A nanobody against a Geobacillus Mrr domain protein

The starting design is a nanobody (VHH) of 125 residues that rests all three of its CDR loops on the target, a type IV restriction endonuclease Mrr domain-containing protein from Geobacillus. The target sequence may cover just one domain of that protein.

Target sequence: MEFEQLVYLYLKSTGWQPIKTPEAKDGGVDIVVTNKADGLKIAVQVKHYYRSKSQVTVKDIRELDSAKKNHGCIGTWFITSGTFTNAALVEADMRKMRTSDITYVETKILPWREHQARKHQKSHS

Starting design: QVQLVESGGGSVQAGGSLRLSCVASGDTSILQTMGWFRQAPGKEREGVAALNRRTGYTYYADSVKGRFTVSLDNAKNTVYLQMNSLKPEDTALYYCAAAVDTPRFWRYAGDWDYWGQGTQVTVSA

Predicted structure:
Amino acid sequence: MEFEQLVYLYLKSTGWQPIKTPEAKDGGVDIVVTNKADGLKIAVQVKHYYRSKSQVTVKDIRELDSAKKNHGCIGTWFITSGTFTNAALVEADMRKMRTSDITYVETKILPWREHQARKHQKSHS
Amino acid sequence: QVQLVESGGGSVQAGGSLRLSCVASGDTSILQTMGWFRQAPGKEREGVAALNRRTGYTYYADSVKGRFTVSLDNAKNTVYLQMNSLKPEDTALYYCAAAVDTPRFWRYAGDWDYWGQGTQVTVSA
Repeated sequence: MEFEQLVYLYLKSTGWQPIKTPEAKDGGVDIVVTNKADGLKIAVQVKHYYRSKSQVTVKDIRELDSAKKNHGCIGTWFITSGTFTNAALVEADMRKMRTSDITYVETKILPWREHQARKHQKSHS
Repeated sequence: QVQLVESGGGSVQAGGSLRLSCVASGDTSILQTMGWFRQAPGKEREGVAALNRRTGYTYYADSVKGRFTVSLDNAKNTVYLQMNSLKPEDTALYYCAAAVDTPRFWRYAGDWDYWGQGTQVTVSA
């Protein structure tokens, strides 16, 4: 919940127009975004594996790819605070899925959150 | 924090070959995808070739398949574009690009994080 909410707010602030899905009966899609630049709907799965030995697997990649049509999406994007197995990365490449791991979180999402926190602090001081 | 510098552009007669190089410097460990775009006068910037550093997968525009080869030397943080059988239509400003994740559509410039200044390739009839 905390990590998924962080990703949602990041996507909203950075122009992706995110909509949270209801607790999915099909599984596999947490957020649907619309890229303003190309208008494509993208099914986003979020997995919080920070400090976990668990990795995103080929099964997880296949589940997201299979679920995208149920949400009217052509594109897919898997975001994790952990890592992907090598097999998962190969599978995602073959399916043209965007994959963002802990490196993306640390270089894009966390710096954005820090900037938002500084802006909030300035507006209340 | 990451700089990309292209080299190897120039003028060549149709049927000739050129090899472009792009050296990445700075915090290069965050780079997961590298590739080449080009822009001809009066046209939009278009993806030419890309390489996923984690999987080794390569991608090519249909117009260059069989003629161009993208490759990577991880020890030198250098991505290459070998361009063979050059045609006048290949004349363009060629840009190196890199991303901290795996873009969903490698040809879409908007998902790439870092850009070089470009190197001119001119192919005369």

Residues are numbered sequentially along each chain, not by an antibody scheme. All structures and mutation effects here come from computation, not from experiment.

The binder's CDR3 runs along a target strand, with Thr102 pairing backbone to backbone with target Thr99. Binder Asp101 and Asp111 form salt bridges with target Arg98, and binder Asp113 does so with target Lys108. CDR2 covers the target helix bearing Leu89, Val90 and Asp93, while CDR1 reaches the target's Asp101, Thr103 and Thr107. Each trial mutates the best design so far, called the reference, and is compared with it.

What happens when the binder has tyrosine in place of Asp101, serine in place of Thr102 and tryptophan in place of Asp113? It is expected to be a far weaker binder and is dropped. The variant cannot be placed reliably on the target, so its contacts are unknown. Neutral aromatic rings cannot supply the salt bridges to target Arg98 and Lys108, which is a plausible cause, though the trial isolates no single mutation.

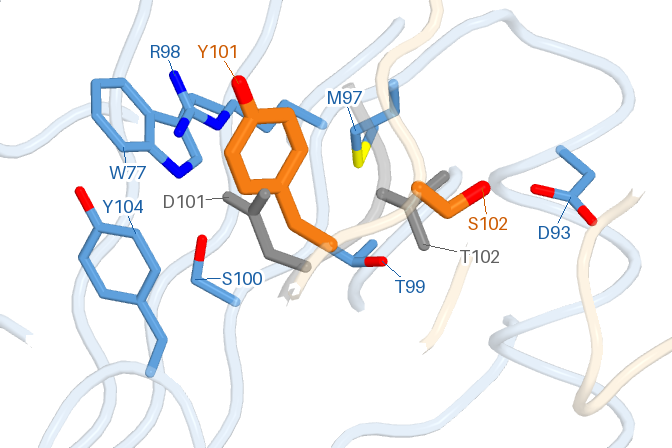
Tyrosine in place of Asp101 and serine in place of Thr102, laid onto the earlier pose near target Arg98, Thr99 and Tyr104, with old side chains gray, new ones orange and target residues blue. The close-ups each come from a single predicted structure, whose polar contacts are dashed; the text follows the consensus of the predictions, so the two can differ.

How does lysine in place of the binder's Arg104 fare? It comes out behind in the prediction, so arginine stays. Either side chain lies against target Arg98. Binder Thr102 gains a hydrogen bond to the backbone of target Thr99, and binder Ile30 loses touch with target Thr107. These small shifts do not clearly explain the result.

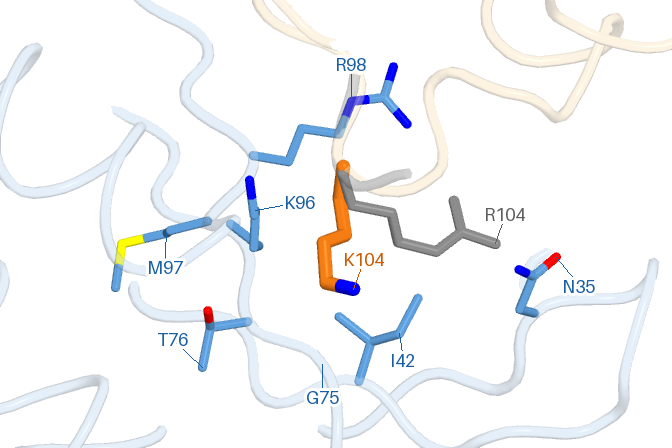
Lysine in place of Arg104, with target Ile42, Gly75 and Arg98.

What follows from giving the binder threonine in place of Tyr59, isoleucine in place of Asp101 and histidine in place of Tyr108? The calculation strongly disfavors the set, and the reference stands. No dependable pose emerges. In the reference, Tyr59 hydrogen-bonds to target Asp93, Tyr108 touches target Ala37, and Asp101 engages target Arg98, Ser100 and Tyr104. Isoleucine offers neither charge nor side-chain hydrogen bonds, so suspicion again falls on the missing aspartate, without proof.

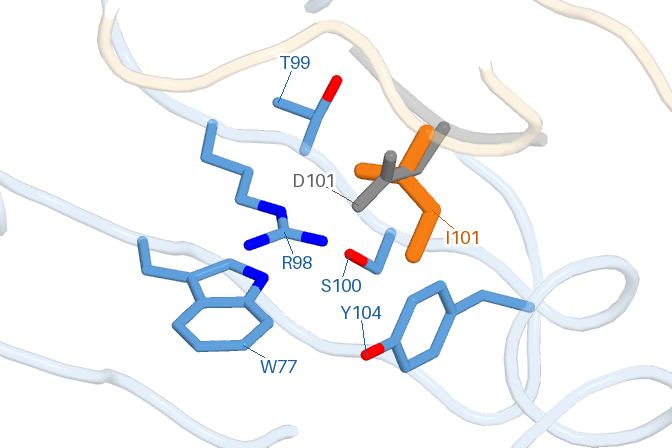
Isoleucine in place of Asp101, laid onto the earlier pose beside target Arg98, Ser100 and Tyr104.

What about a binder with methionine in place of Thr55, lysine in place of Tyr59 and methionine in place of Thr102? It comes out about level in the prediction and is not adopted. Lys59 turns a hydrogen bond with target Asp93 into a salt bridge, but Met55 only grazes the helix where threonine sat snugly and bonded to Asp93. Binder Asn52 also releases Asp93, and binder Arg54 trades its salt bridge with target Asp101 for hydrogen bonds to target Phe84 and Asn86. Met102 keeps the backbone pairing. Gains and losses may cancel.

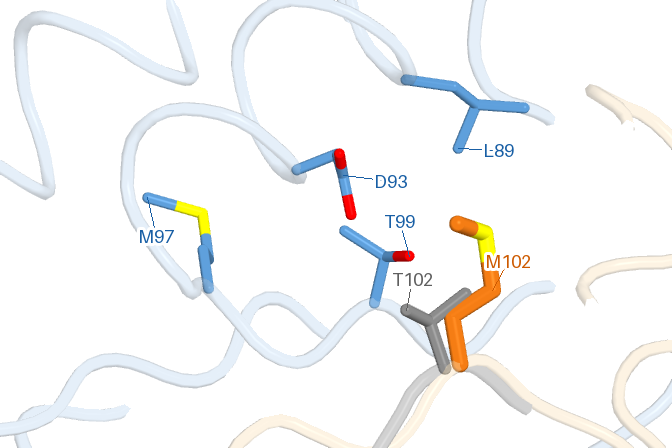
Methionine in place of Thr102, with target Leu89, Asp93 and Thr99.

What does serine in place of Tyr57 do in CDR2? It is expected to help, and this variant becomes the reference. The tyrosine lay across target Val90, Asp93 and Met94, whereas serine hydrogen-bonds to Asp93. Binder Tyr59 settles against that aspartate as binder Asn52 loses its bond to it. A small hydroxyl donor may suit this acidic spot better than a bulky ring.

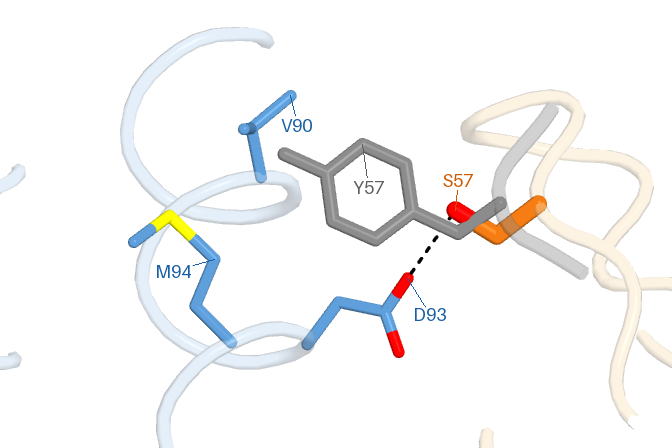
Serine in place of Tyr57, with target Val90, Asp93 and Met94.

How does CDR3 respond to serine in place of Thr102, glycine in place of Arg104 and arginine in place of Tyr108? The variant is expected to be a stronger binder, and all three mutations join the reference. Ser102 retains the backbone bond to target Thr99 without threonine's side-chain bond. Gly104 gives up arginine's contact with target Ile42 and Gly75 and only skims Arg98, while binder Phe105 now reaches Gly75. Arg108 exchanges a contact with target Ala37 for one with Asn35 and a salt bridge to Asp38. The new charge pair or a freer loop could be responsible, but the credit cannot be divided.

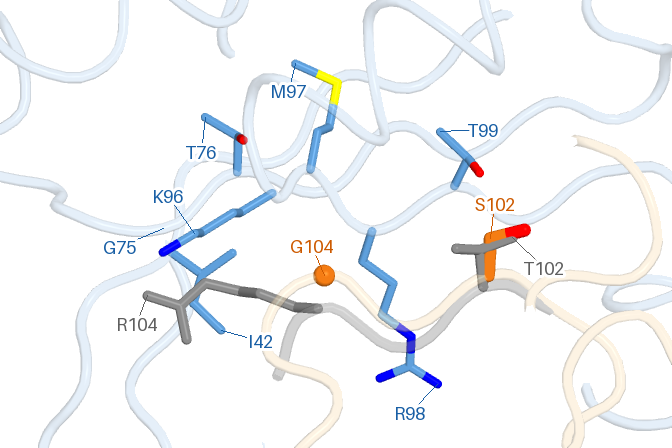
Glycine in place of Arg104 and serine in place of Thr102, with target Gly75, Arg98 and Thr99.

What is the effect of leucine in place of the binder's Tyr59? The prediction is essentially unchanged, and tyrosine stays. Leucine loses the hydrogen bond to target Asp93 and finds no lasting contact, while binder Arg108 lies closer against target Asp38. The tyrosine's bond seems dispensable, perhaps because other CDR2 residues also donate to Asp93.

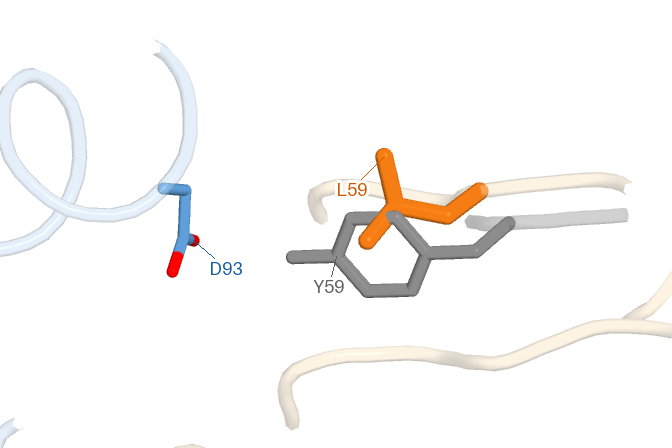
Leucine in place of Tyr59, with target Asp93.

Where do glutamate in place of Ser102 and tyrosine in place of Asp113 leave the binder? They are expected to hurt and are discarded. Glu102 keeps the backbone pairing but brings a negative charge close to target Asp93. Tyr113 hydrogen-bonds to target Arg98 and Tyr104 and still touches Lys108, but the salt bridge is gone. Repulsion, the lost charge pair or both may outweigh the added contacts.

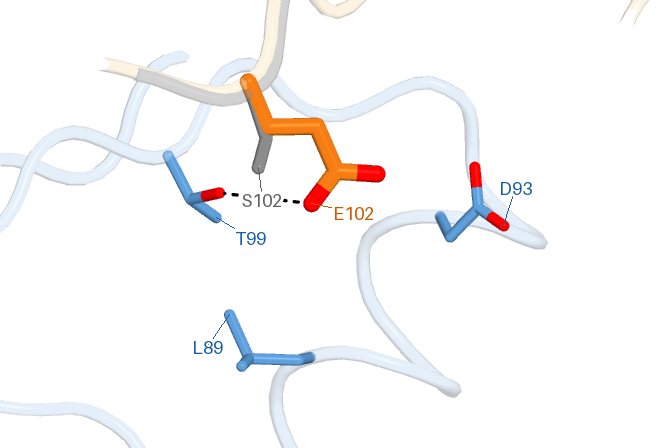
Glutamate in place of Ser102, with target Leu89, Asp93 and Thr99.

What if the binder takes phenylalanine in place of Arg54, glycine in place of Ser57 and asparagine in place of Ser102? The calculation has no clear preference, so the reference holds. Phe54 keeps contact with target Leu89 without the salt bridge to target Asp101. Binder positions 52, 55 and 57 lose their hydrogen bonds to target Asp93, while Asn102 gains one, which may partly compensate. The Arg54 salt bridge appears not to be essential.

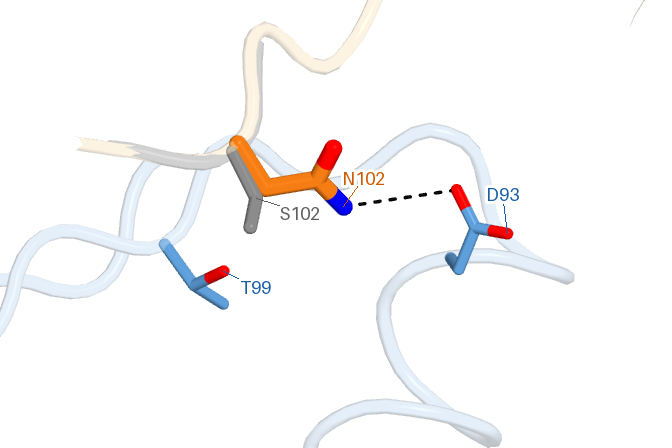
Asparagine in place of Ser102, with target Asp93 and Thr99.

How does a binder with leucine in place of Arg54, glutamate in place of Gly104 and asparagine in place of Asp111 compare? It comes out far behind in the prediction and is set aside. Leu54 still meets target Leu89 but cannot pair with target Asp101. Asn111 only brushes target Trp16 and Arg98, losing aspartate's salt bridge to the latter. Glu104 leans on Arg98 without replacing that bridge, and binder Phe105 leaves target Gly75. Since losing Arg54 was tolerated in the preceding trial, the CDR3 mutations are the likelier causes.

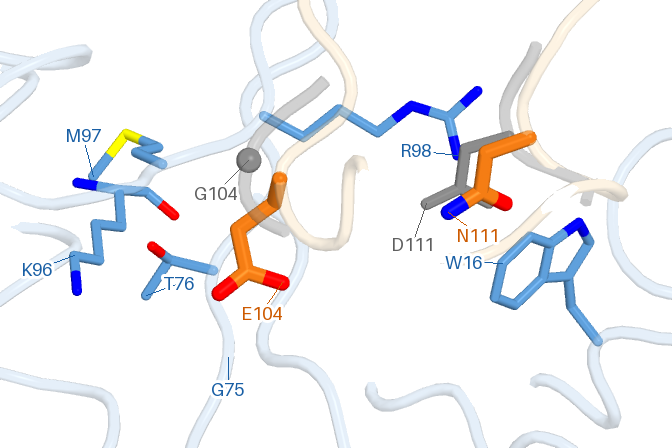
Glutamate in place of Gly104 and asparagine in place of Asp111, with target Trp16, Gly75 and Arg98.

What does serine in place of the binder's Gly104 do alone? It is disfavored by the calculation, and glycine remains. Serine makes fuller contact with target Met97 and Arg98, yet binder Gln32 and Asn52 lose their hydrogen bonds to target Asp101 and Asp93, respectively. Glycine may permit a loop shape or a close approach that even a small side chain disturbs.

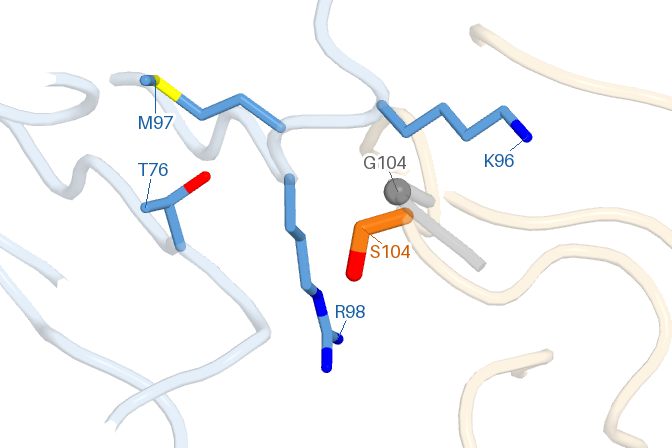
Serine in place of Gly104, with target Lys96, Met97 and Arg98.

What comes of asparagine in place of Tyr59 with glutamate in place of the binder's Asp101? This variant is expected to be a weaker binder and is not kept. Asn59 loses the bond to target Asp93 and scarcely reaches target Lys96. Glu101 preserves the salt bridge to target Arg98 and the hydrogen bond to Ser100, while binder Gln32 lets go of target Asp101. Because position 59 tolerated leucine, the longer acid may be the problem, though the contacts do not settle it.

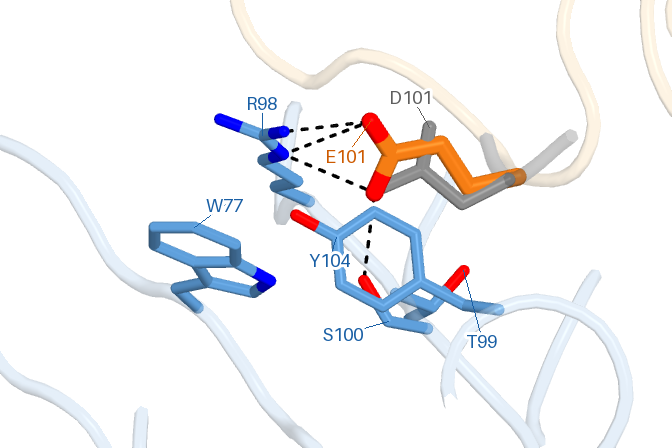
Glutamate in place of Asp101, with target Arg98, Ser100 and Tyr104.

How is tyrosine in place of the binder's Ser102 received? It is expected to make little difference, so serine stays. The backbone bond to target Thr99 persists, and tyrosine both touches and hydrogen-bonds to target Asp93. Binder Asn52 loses its bond to Asp93 and binder Thr55 leaves target Val90, possibly offsetting the gain.

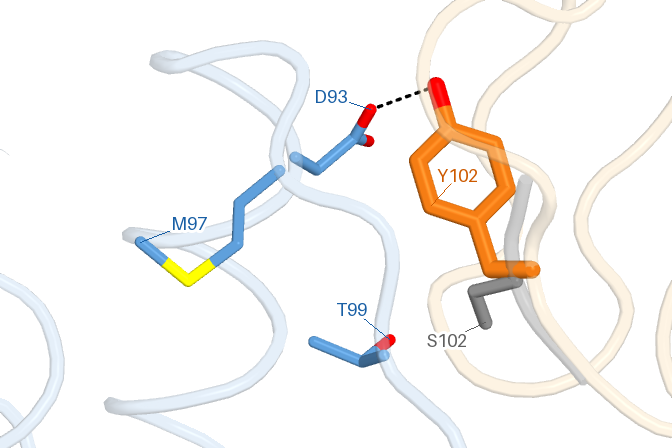
Tyrosine in place of Ser102, with target Asp93, Met97 and Thr99.

And glutamine in place of Ser102? It roughly ties in the prediction, leaving the reference as it is. Glutamine rests against target Asp93 and bonds to the backbone of target Leu89, while binder Asn52 again releases Asp93. The pairing with target Thr99 survives, suggesting that this position contributes mainly through its backbone.

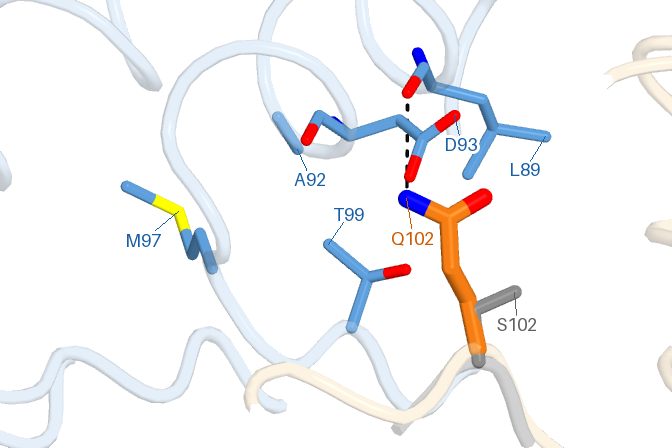
Glutamine in place of Ser102, with target Leu89, Asp93 and Thr99.

What results when the binder carries proline in place of Tyr59, alanine in place of Gly104 and valine in place of Arg108? The combination is expected to hurt and is dropped. Pro59 has no lasting target contact, and Val108 forfeits arginine's hold on target Asn35 and Asp38. Ala104 presses on target Met97 and Arg98, and binder Gln32 and Asn52 lose their hydrogen bonds, as happened with serine there. Binder Phe105 also leaves target Gly75. Either CDR3 mutation could account for the decline.

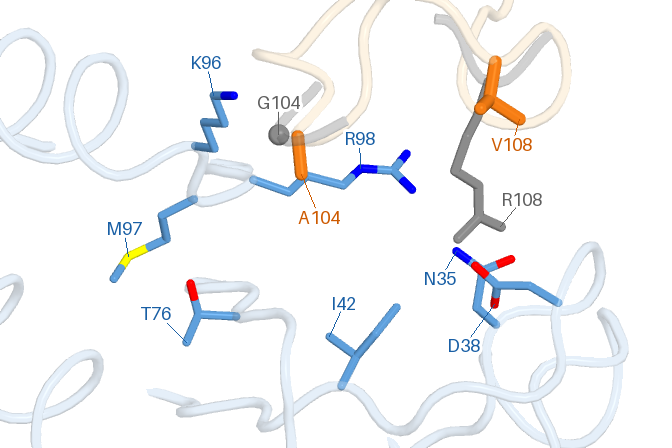
Alanine in place of Gly104 and valine in place of Arg108, with target Asn35, Asp38, Met97 and Arg98.

How does the binder fare with glutamine in place of Arg54 and leucine in place of Pro103? It comes out ahead in the prediction and becomes the reference. Gln54 stays against target Leu89 without the salt bridge to target Asp101, and binder Asn52 loses its bond to target Asp93. Leu103 lies against target Arg98, which proline hardly reached. Leucine may cover the nonpolar stretch of that arginine, but neither mutation is tested alone.

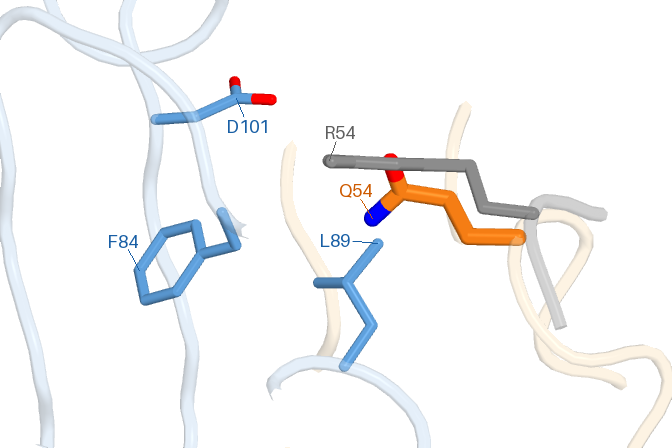
Glutamine in place of Arg54, with target Phe84, Leu89 and Asp101.

What do aspartate in place of Ser102 and glycine in place of Asp113 do to the binder? They are heavily disfavored by the calculation, and neither is kept. The variant has no trustworthy pose, so any explanation rests on earlier contacts. Glycine cannot form the salt bridge to target Lys108, and Asp102 could put a like charge near target Asp93, as glutamate did.

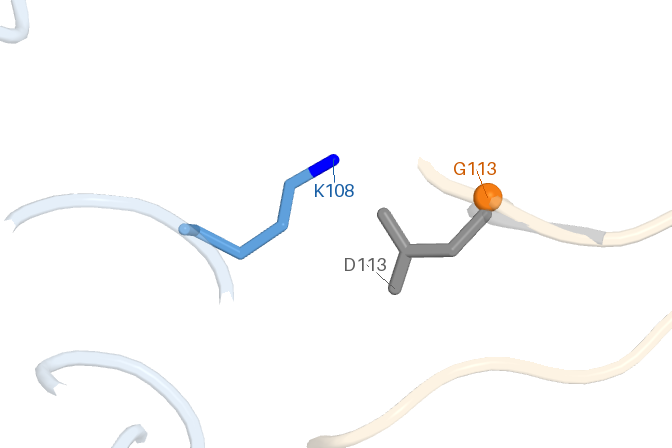
Glycine in place of Asp113, laid onto the earlier pose beside target Lys108.

The best design overall differs from the start at Gln54, Ser57, Ser102, Leu103, Gly104 and Arg108. It is expected to be a far stronger binder than the starting design, and its interface is predicted with confidence.

Final design: QVQLVESGGGSVQAGGSLRLSCVASGDTSILQTMGWFRQAPGKEREGVAALNRQTGSTYYADSVKGRFTVSLDNAKNTVYLQMNSLKPEDTALYYCAAAVDSLGFWRRAGDWDYWGQGTQVTVSA

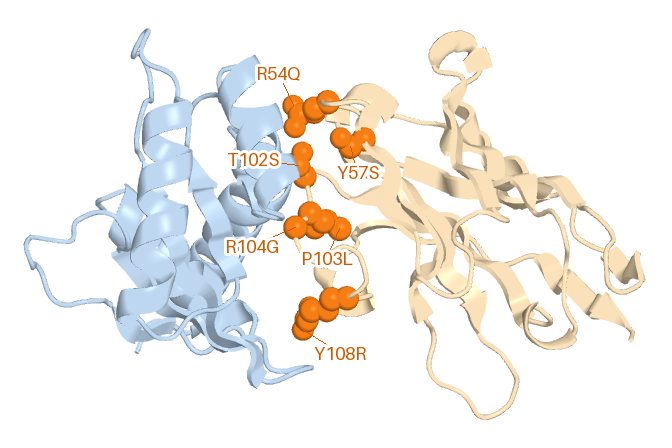
The whole final complex, with the target pale blue, the binder pale orange and the side chains that differ from the start as orange spheres.

The predictions favor a binder whose CDR3 meets target Arg98 and Lys108 with aspartates at 101, 111 and 113. Every variant that changes one of these falls behind, although always alongside other mutations. Binder position 102 pairs its backbone with target Thr99 and accepts varied neutral side chains. Leucine at 103, glycine at 104 and arginine at 108 belong to favored combinations, with glycine also preferred over serine in a direct comparison. In the final model, binder Phe105 covers target Leu40 and Gly75, and binder Arg108 hydrogen-bonds to target Asn35, though its salt bridge to Asp38 is no longer seen.

In CDR2, the predictions favor small hydroxyl side chains, Thr55 and Ser57, around target Asp93. Binder position 54 touches target Leu89 and needs no positive charge, and position 59 is fairly tolerant. They argue against removing the CDR3 aspartates, placing an acid at binder position 102 or adding a side chain to Gly104, even where doing so makes new contacts.